# Substitutions in an antibody Fv against ribosomal protein uS15

Our target is small ribosomal subunit protein uS15: MIDKQQVISDNAAGANDTGSTAVQVALLTARINNLAGHLQTNKKDKAGQRGLQLMNGQRRRLLKYLERTDYDAYIALTDKLGIRRGQRIVR

We start from this Fv, its heavy (HC) and light (LC) chains each numbered sequentially: VH: EVQLVESGGGLVQPGRSLRLSCTASGFTFSLLDMSWVRQAPGKGLEWVAEISSIANDYHTEYAESVKGRFTISRDDSKSIVYLQMNSLRTEDTALYYCTRIANGLVPGSPFYYLAMDVWGKGTTVTVSS VL: DIQMTQSPSSVSASVGDRVTITCRASQSYRNNLNWYQQKPGKAPKLLIYATKYRPSGVPSRFSGSGSGTDFTLTISSLQPEDFASYFCQQDNFSMTTFGGGTKVEME

A model of the two together, with the target as the first chain:
């Protein structure tokens, strides 16, 4: 079970779009990890597999936005959440 | 018992292609990231490529030295990782290891670690005229 | 890109010696630095993960420390089976880089 309040409080950084984006990525990551764990033991769940693909897409779009708008926050967030980054990062 | 067994190595001429396979057993393959690391004779370790689990949408990354020539892929139903090596060069000559990437929270920390906790014995690729 | 500078490239030591190997990253990164041991003719084996933690089965004479850009592997009392090559490695969640290695030799 995901504790949304704990995830929100752990990841809220400020009042701007960057803070809102970080919370959304954190919530998606918790849901993705939860579903991936479920699919390990429920490999016939095709709706779950599709849902995982959709959530991965949503998270990717938010991360691209964060990378473009606040690179330091993007690095800090992906490090905190254990999310792999692409190699085409310009410093 | 956790095992990684590489195969597909051999002697090939420059410009040719070769496909390596890594068969995994003894763990839940679909949840773990996998990578290839090579070691030229008498040299150190060089990371080649990695592929994430389905939790990160099978994301791939490549060392600059192989980008565009090598392709990593995986088949979770067979628990196999592949490395397709095209346009081989003499500097690709090495022992190629398959590795499993463990992950988790660092004890007492909100941050994740990644480490290659299981290695195969390797398969040798020799690229020479 | 992160470069890993490992030193020394080799060290001669005797059983019972304290051996210290250092690894310096070109950029500051969180403490996701690992150490691997490779005996001649064998595959590498994970020795230390996340800077200082030992996997099950790794003897307590191996310890890791460091932060930021500077990391150290220490063997407190060298044993005959410890003559091997040691590699540091950092994974920054985008790419991974190994140090050049340190060969620990008898004498």
């Amino acid at each position: 079970m995901i504790d949304k309040q704990q995830v929100i409080s752990d990841n809220a950084a400020g009042a701007n779009d960057t803070g809102s984006t970080a919370v959304q990525v954190a919530l998606l990551t918790a849901r993705i990890n939860n579903l991936a764990g479920h699919l390990q033991t429920n490999k016939k769940d095709k709706a779950g597999q599709r849902g995982l693909q959709l959530m991965n897409g949503q998270r990717r779009r938010l991360l691209k936005y964060l990378e473009r708008t606040d690179y330091d926050a993007y690095i800090a967030l992906t490090d905190k959440l254990g999310i792999r980054r692409g190699q085409r990062i310009v410093r | 018992e956790v095992q990684l067994v590489e195969s597909g190595g051999g002697l090939v001429q420059p410009g040719r292609s070769l496909r390596l396979s890594c068969t995994a057993s003894g763990f839940t393959f679909s949840l773990l990231d996998m990578s290839w690391v090579r070691q030229a004779p008498g040299k150190g370790l060089e990371w080649v490529a990695e592929i994430s689990s389905i939790a990160n949408d099978y994301h791939t990354e490549y060392a600059e030295s192989v980008k565009g020539r090598f392709t990593i892929s995986r088949d979770d139903s067979k628990s196999i990782v592949y490395l397709q090596m095209n346009s081989l060069r003499t500097e690709d000559t090495a022992l190629y290891y398959c590795t499993r990437i463990a992950n988790g929270l660092v004890p007492g920390s909100p941050f994740y670690y990644l480490a290659m906790d299981v290695w195969g014995k390797g398969t040798t690729v020799t690229v020479s005229s | 890109d992160i470069q890993m500078t490992q030193s020394p490239s080799s060290v001669s030591a005797s059983v019972g010696d304290r051996v210290t190997i250092t690894c310096r990253a070109s950029q500051s990164y969180r403490n996701n630095l690992n150490w691997y041991q490779q005996k001649p003719g064998k595959a590498p084996k994970l020795l230390i993960y996340a800077t200082k933690y030992r996997p099950s089965g790794v003897p307590s004479r191996f310890s890791g420390s460091g932060s930021g850009t500077d990391f150290t592997l220490t063997i407190s009392s060298l044993q005959p089976e410890d003559f091997a090559s040691y590699f540091c490695q950092q994974d920054n969640f985008s790419m991974t880089t190994f140090g050049g290695g340190t060969k620990v030799e008898m004498e």

Every structure and binding effect here is predicted by computer, not measured.

## HC F111Y/LC F93G

We begin by adding a hydroxyl to HC Phe111 in CDR-H3 and removing the ring of LC Phe93 in CDR-L3. The starting design has no reliable pose, so we cannot say what its residues touch. Predicted affinity falls. The variant has no reliable pose either, leaving no contacts to explain why.

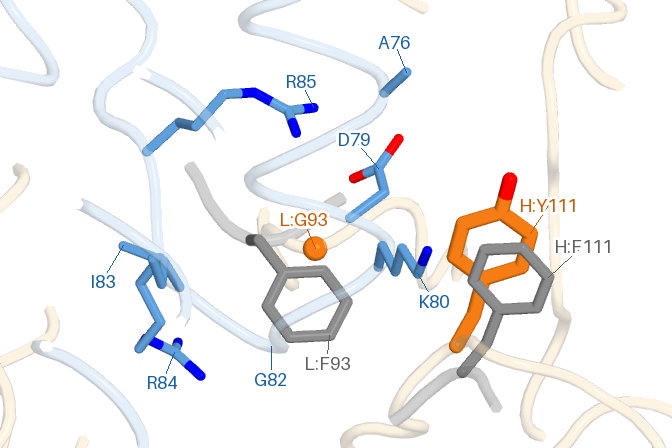
LC F93G and HC F111Y near target Asp79, Lys80 and Arg84, with old side chains gray, new ones orange and target residues blue. In every panel, a dashed line is a polar contact in that particular model; the text follows the consensus of the predictions, so the two can differ.

## HC N56D/L114Y

Back on the starting design, HC Asn56 in CDR-H2 becomes acidic and HC Leu114 in CDR-H3 becomes aromatic. The pair is predicted to be neutral. The pose remains uncertain, and we keep neither substitution.

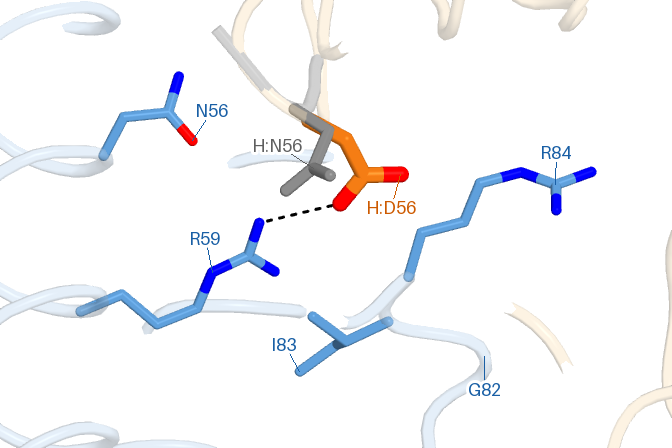
HC N56D, with target Asn56, Arg59 and Arg84.

## HC H59F/LC D91Q

Here HC His59 in CDR-H2 trades a polar ring for a nonpolar one, while LC Asp91 in CDR-L3 loses its charge. Predicted binding is weaker, with no trustworthy structure to suggest a cause.

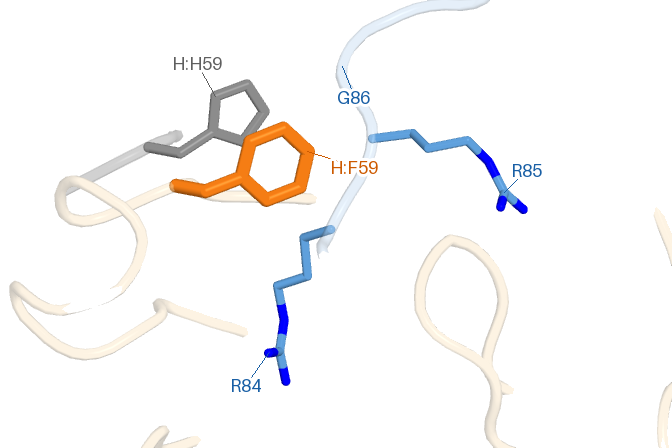
HC H59F, with target Arg84, Arg85 and Gly86.

## HC T28I/LC F93Y

This variant makes HC Thr28 in CDR-H1 more hydrophobic and gives LC Phe93 a hydroxyl. Predicted affinity decreases, and the Fv again cannot be placed with confidence.

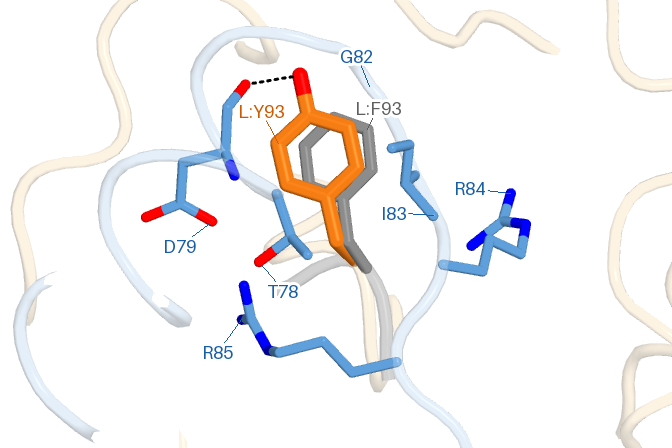
LC F93Y, with target Asp79, Arg84 and Arg85.

## HC I54F/N56D

Now both substitutions lie in CDR-H2: a ring replaces HC Ile54, and aspartate again replaces HC Asn56. The combination is predicted to be deleterious. Its pose is too doubtful to interpret.

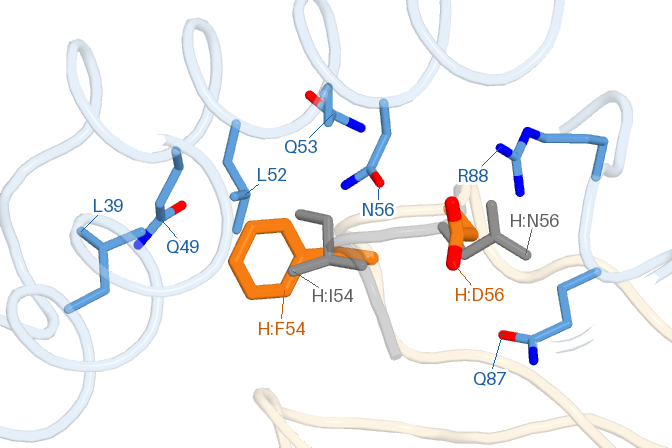
HC I54F/N56D, with the old binder laid onto the new pose near target Leu52, Gln53 and Asn56.

## HC I54T/N56I/F111Y

Next, HC Ile54 turns polar, HC Asn56 turns hydrophobic, and HC Phe111 becomes tyrosine. This Fv is predicted to bind more weakly, and we have no dependable contacts to tell us why.

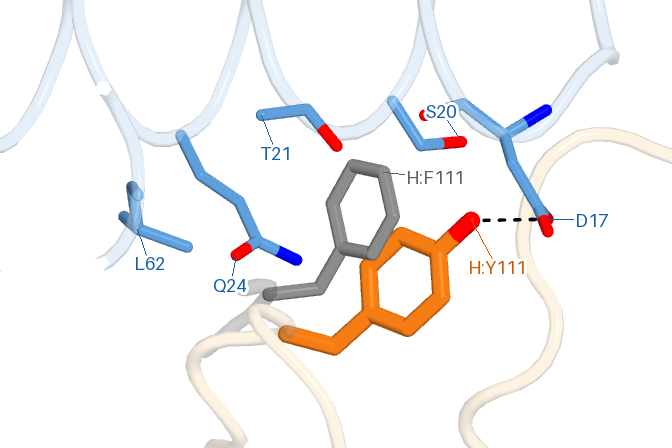
HC F111Y, with the old binder laid onto the new pose near target Asp17, Thr21 and Gln24.

## HC H59Y/LC Q27D

Suppose HC His59 becomes tyrosine, and LC Gln27 in CDR-L1 becomes aspartate. Predicted affinity falls, with the pose unresolved.

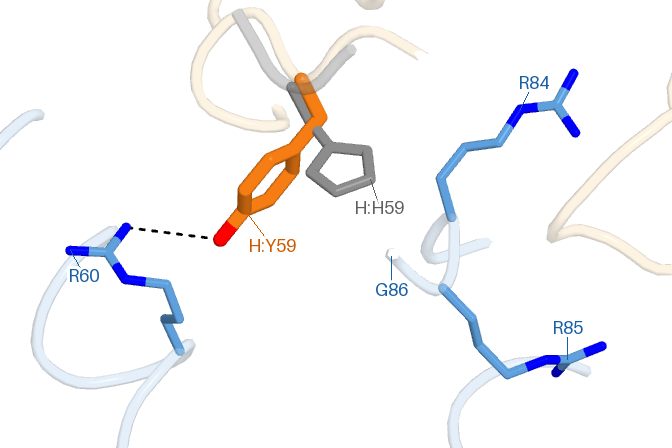
HC H59Y, with target Arg60, Arg84 and Arg85.

## HC P110H/LC D91W/N92Q

In CDR-H3, histidine replaces the rigid HC Pro110, while in CDR-L3, LC Asp91 becomes a bulky tryptophan and LC Asn92 lengthens to glutamine. Predicted binding is weaker. No credible pose emerges, and the starting design remains the running best.

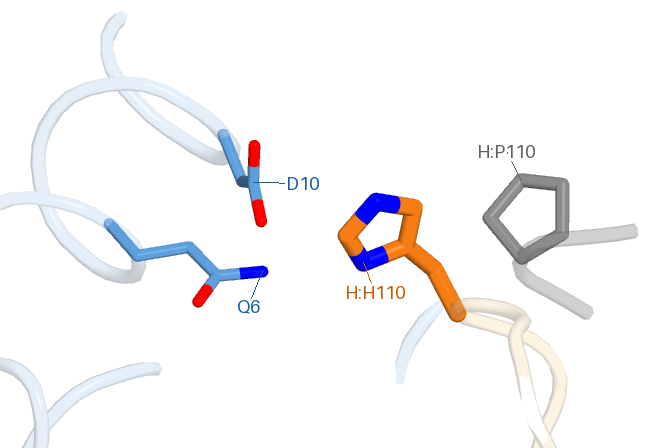
HC P110H, with target Gln6 and Asp10.

## HC F111Y/L114H

Within CDR-H3, we now pair tyrosine in place of HC Phe111 with histidine in place of HC Leu114. Predicted affinity rises, making this the running best.

We also get a pose we can read. HC Tyr111 rests against target Lys80, and HC His114 grazes target Gly82 and Arg84. A small polar ring may suit that target loop. But although F111Y appears in two losing variants, it has other partners there, so we cannot credit the histidine alone.

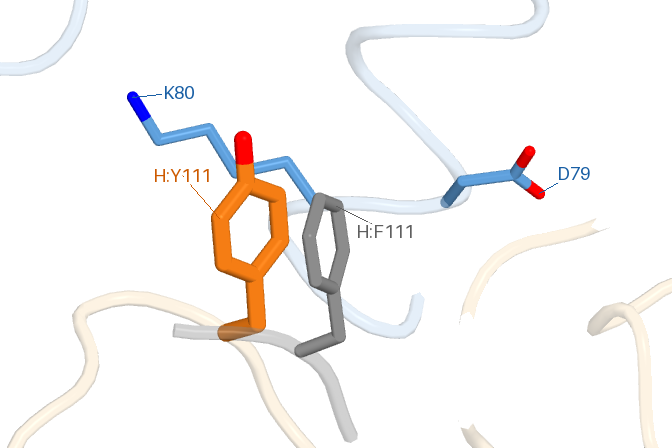
HC F111Y, with target Asp79 and Lys80.

## HC A55L/N103L

On that new background come two leucines. One replaces HC Ala55 in CDR-H2, which only brushes target Ile32, Ala36, Asn56 and Arg59. The other replaces HC Asn103 in CDR-H3, which has no consistent contact. Predicted affinity increases greatly, and we carry both forward.

HC Leu55 nestles against target Ile32, Leu52 and Asn56, while HC Leu103 just reaches target Asn33, Leu81 and Gly82. The pose shifts too. HC Thr28 gains hydrogen bonds to target Gln40 and the Leu39 backbone, and HC Leu31 meets Leu39. In exchange, HC Ile54 leaves target Leu52, and HC Asn56 and LC Asn92 lose hydrogen bonds to target Arg59 and Arg85, respectively. Filling a hydrophobic patch on the helices is a plausible reason for the gain, though neither leucine is tested alone.

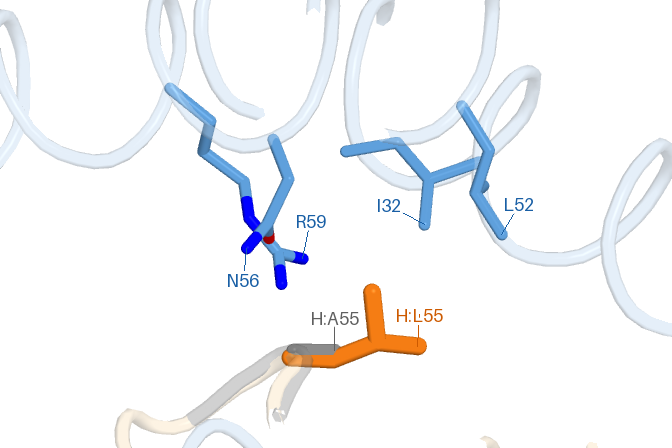
HC A55L, with the old binder laid onto the new pose near target Ile32, Leu52, Asn56 and Arg59.

## HC T28I/I54F/P110E

Isoleucine replaces HC Thr28, whose hydrogen bonds we have just met. Phenylalanine replaces HC Ile54, which skims target Asn56 and Arg60, and glutamate replaces HC Pro110, which lies against target Asp10 and Lys80. Predicted affinity is essentially unchanged, so the running best stands.

HC Ile28 contacts target Leu39, Gln40 and Lys43 but loses the hydrogen bond to Leu39. HC Phe54 packs against target Leu52, and its backbone bonds to target Asn56. HC Glu110 forms a salt bridge with target Lys80, close to the like charge of Asp10. Meanwhile HC Leu31 loses target Leu39 and Leu52. Gains and losses may simply cancel.

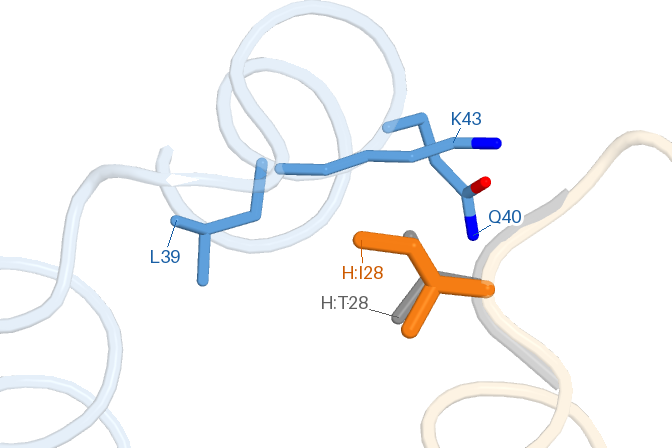
HC T28I, with target Leu39, Gln40 and Lys43.

## HC F27Y/Y111D/H114S

HC Phe27 in CDR-H1, lightly touching target Gln40 and Lys43, becomes tyrosine. HC Tyr111, resting on target Lys80, becomes aspartate. HC His114, now hydrogen-bonded to target Arg84 and the Gly82 backbone, becomes serine. Predicted binding is far weaker, and the pose is no longer reliable. Losing two CDR-H3 rings that contact the target is a likely cause, although we cannot rule out F27Y.

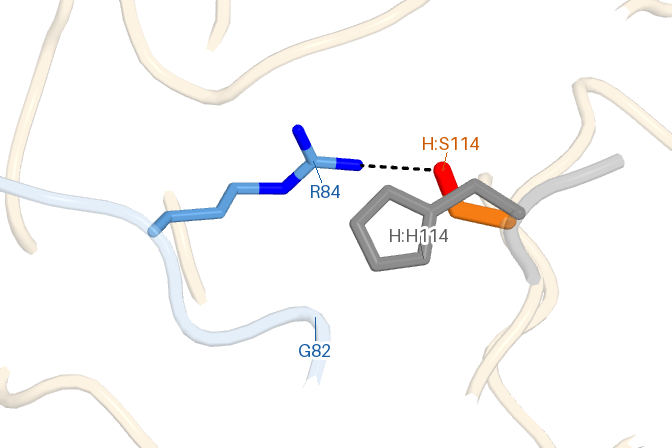
HC H114S, with target Gly82 and Arg84.

## HC T28H/L32V/D57I

This time histidine replaces HC Thr28, the partner of target Leu39 and Gln40. HC Leu32 in CDR-H1, grazing Gln40, shrinks to valine, and HC Asp57 in CDR-H2, salt-bridged to target Arg60, becomes isoleucine. Predicted affinity decreases.

HC His28 packs against target Leu39, Gln40 and Lys43 without the hydrogen bond to Leu39, and HC Val32 still grazes Gln40. HC Ile57 touches target Arg60 but cannot pair with its charge. The lost polar interactions probably outweigh the added packing, which includes HC His59 on target Arg84.

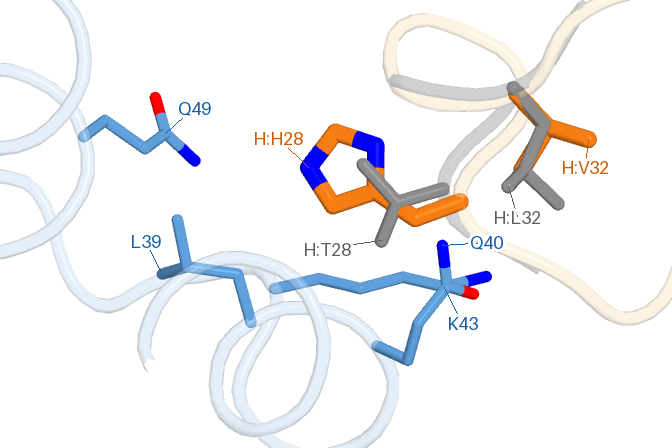
HC T28H/L32V, with target Leu39, Gln40, Lys43 and Gln49.

## HC I54F/P110E/LC T96W

We revisit phenylalanine for HC Ile54, near target Asn56 and Arg60, and glutamate for HC Pro110, against target Asp10 and Lys80. With them, tryptophan replaces LC Thr96 in CDR-L3, which makes no lasting contact. The variant is predicted to bind more tightly and becomes the running best.

HC Phe54 again meets target Leu52, and HC Glu110 bridges to target Lys80 despite nearby Asp10. LC Trp96 only brushes target Arg84, which gains packing from LC Ser94 and loses a salt bridge with HC Asp33. HC Leu31 again loses target Leu39 and Leu52. Compared with the neutral T28I/I54F/P110E, this variant both keeps HC Thr28 and adds LC Trp96, so either could make the difference.

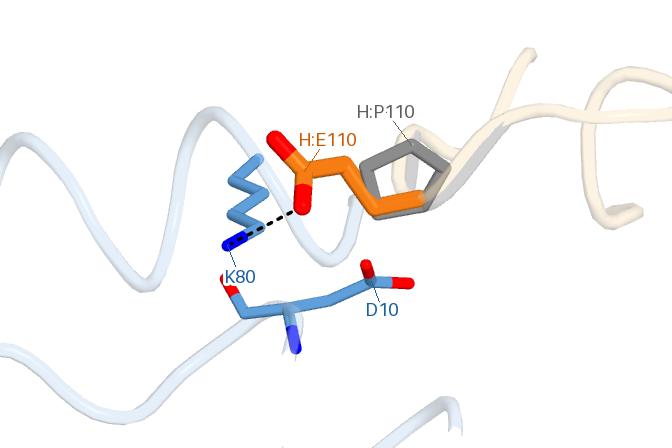
HC P110E, with target Asp10 and Lys80.

## HC S52T/LC D91L

HC Ser52 in CDR-H2, with no stable contact, becomes threonine, and LC Asp91, salt-bridged to target Arg84, becomes leucine. Predicted affinity holds about level, and we keep neither.

Both new side chains lie against target Arg84, and HC Leu31 regains target Leu39. That may offset losing the salt bridge, along with the packing of LC Phe93 on target Asp79 and Arg85 and of LC Ser94 on Arg84.

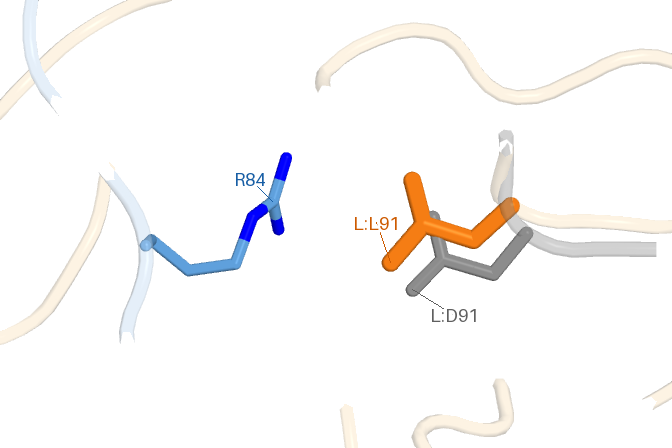
LC D91L, with target Arg84.

## HC I54F/A55L/N103L/P110E/F111Y/L114H/LC T96W

The overall best design carries these substitutions: VH: EVQLVESGGGLVQPGRSLRLSCTASGFTFSLLDMSWVRQAPGKGLEWVAEISSFLNDYHTEYAESVKGRFTISRDDSKSIVYLQMNSLRTEDTALYYCTRIALGLVPGSEYYYHAMDVWGKGTTVTVSS VL: DIQMTQSPSSVSASVGDRVTITCRASQSYRNNLNWYQQKPGKAPKLLIYATKYRPSGVPSRFSGSGSGTDFTLTISSLQPEDFASYFCQQDNFSMWTFGGGTKVEME

Its predicted binding is far stronger than that of the starting design, though confidence in the modelled interface is only moderate.

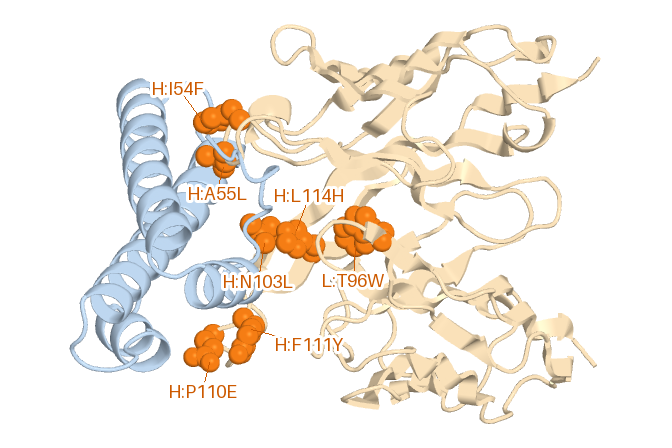
The whole final complex, with the target pale blue, the binder pale orange and side chains that differ from the start as orange spheres.

So what does uS15 want? On its helices, the predictions favor sizeable hydrophobic side chains: HC Leu55 against target Ile32 and Leu52, with HC Phe54 also on Leu52. Around that patch they favor polar partners, with HC Thr28 bonding to the target Leu39 backbone and HC Asp57 pairing with target Arg60.

From target Lys80 to Gly86, they favor rings and acids. HC Glu110, Tyr111 and the Tyr112 backbone engage target Lys80, while HC His114 and His59 bond to the backbone of target Gly82 and Arg85, respectively. Target Arg84 pairs with HC Glu50 and LC Asp91 and lies against LC Phe93, although added packing may substitute for the Asp91 charge.

The predictions argue most strongly against replacing the rings at HC 111 and 114 with short polar side chains, and also against trading the polar interactions at HC 28 and 57 for packing alone. Because every variant combines substitutions, each of these preferences remains an inference.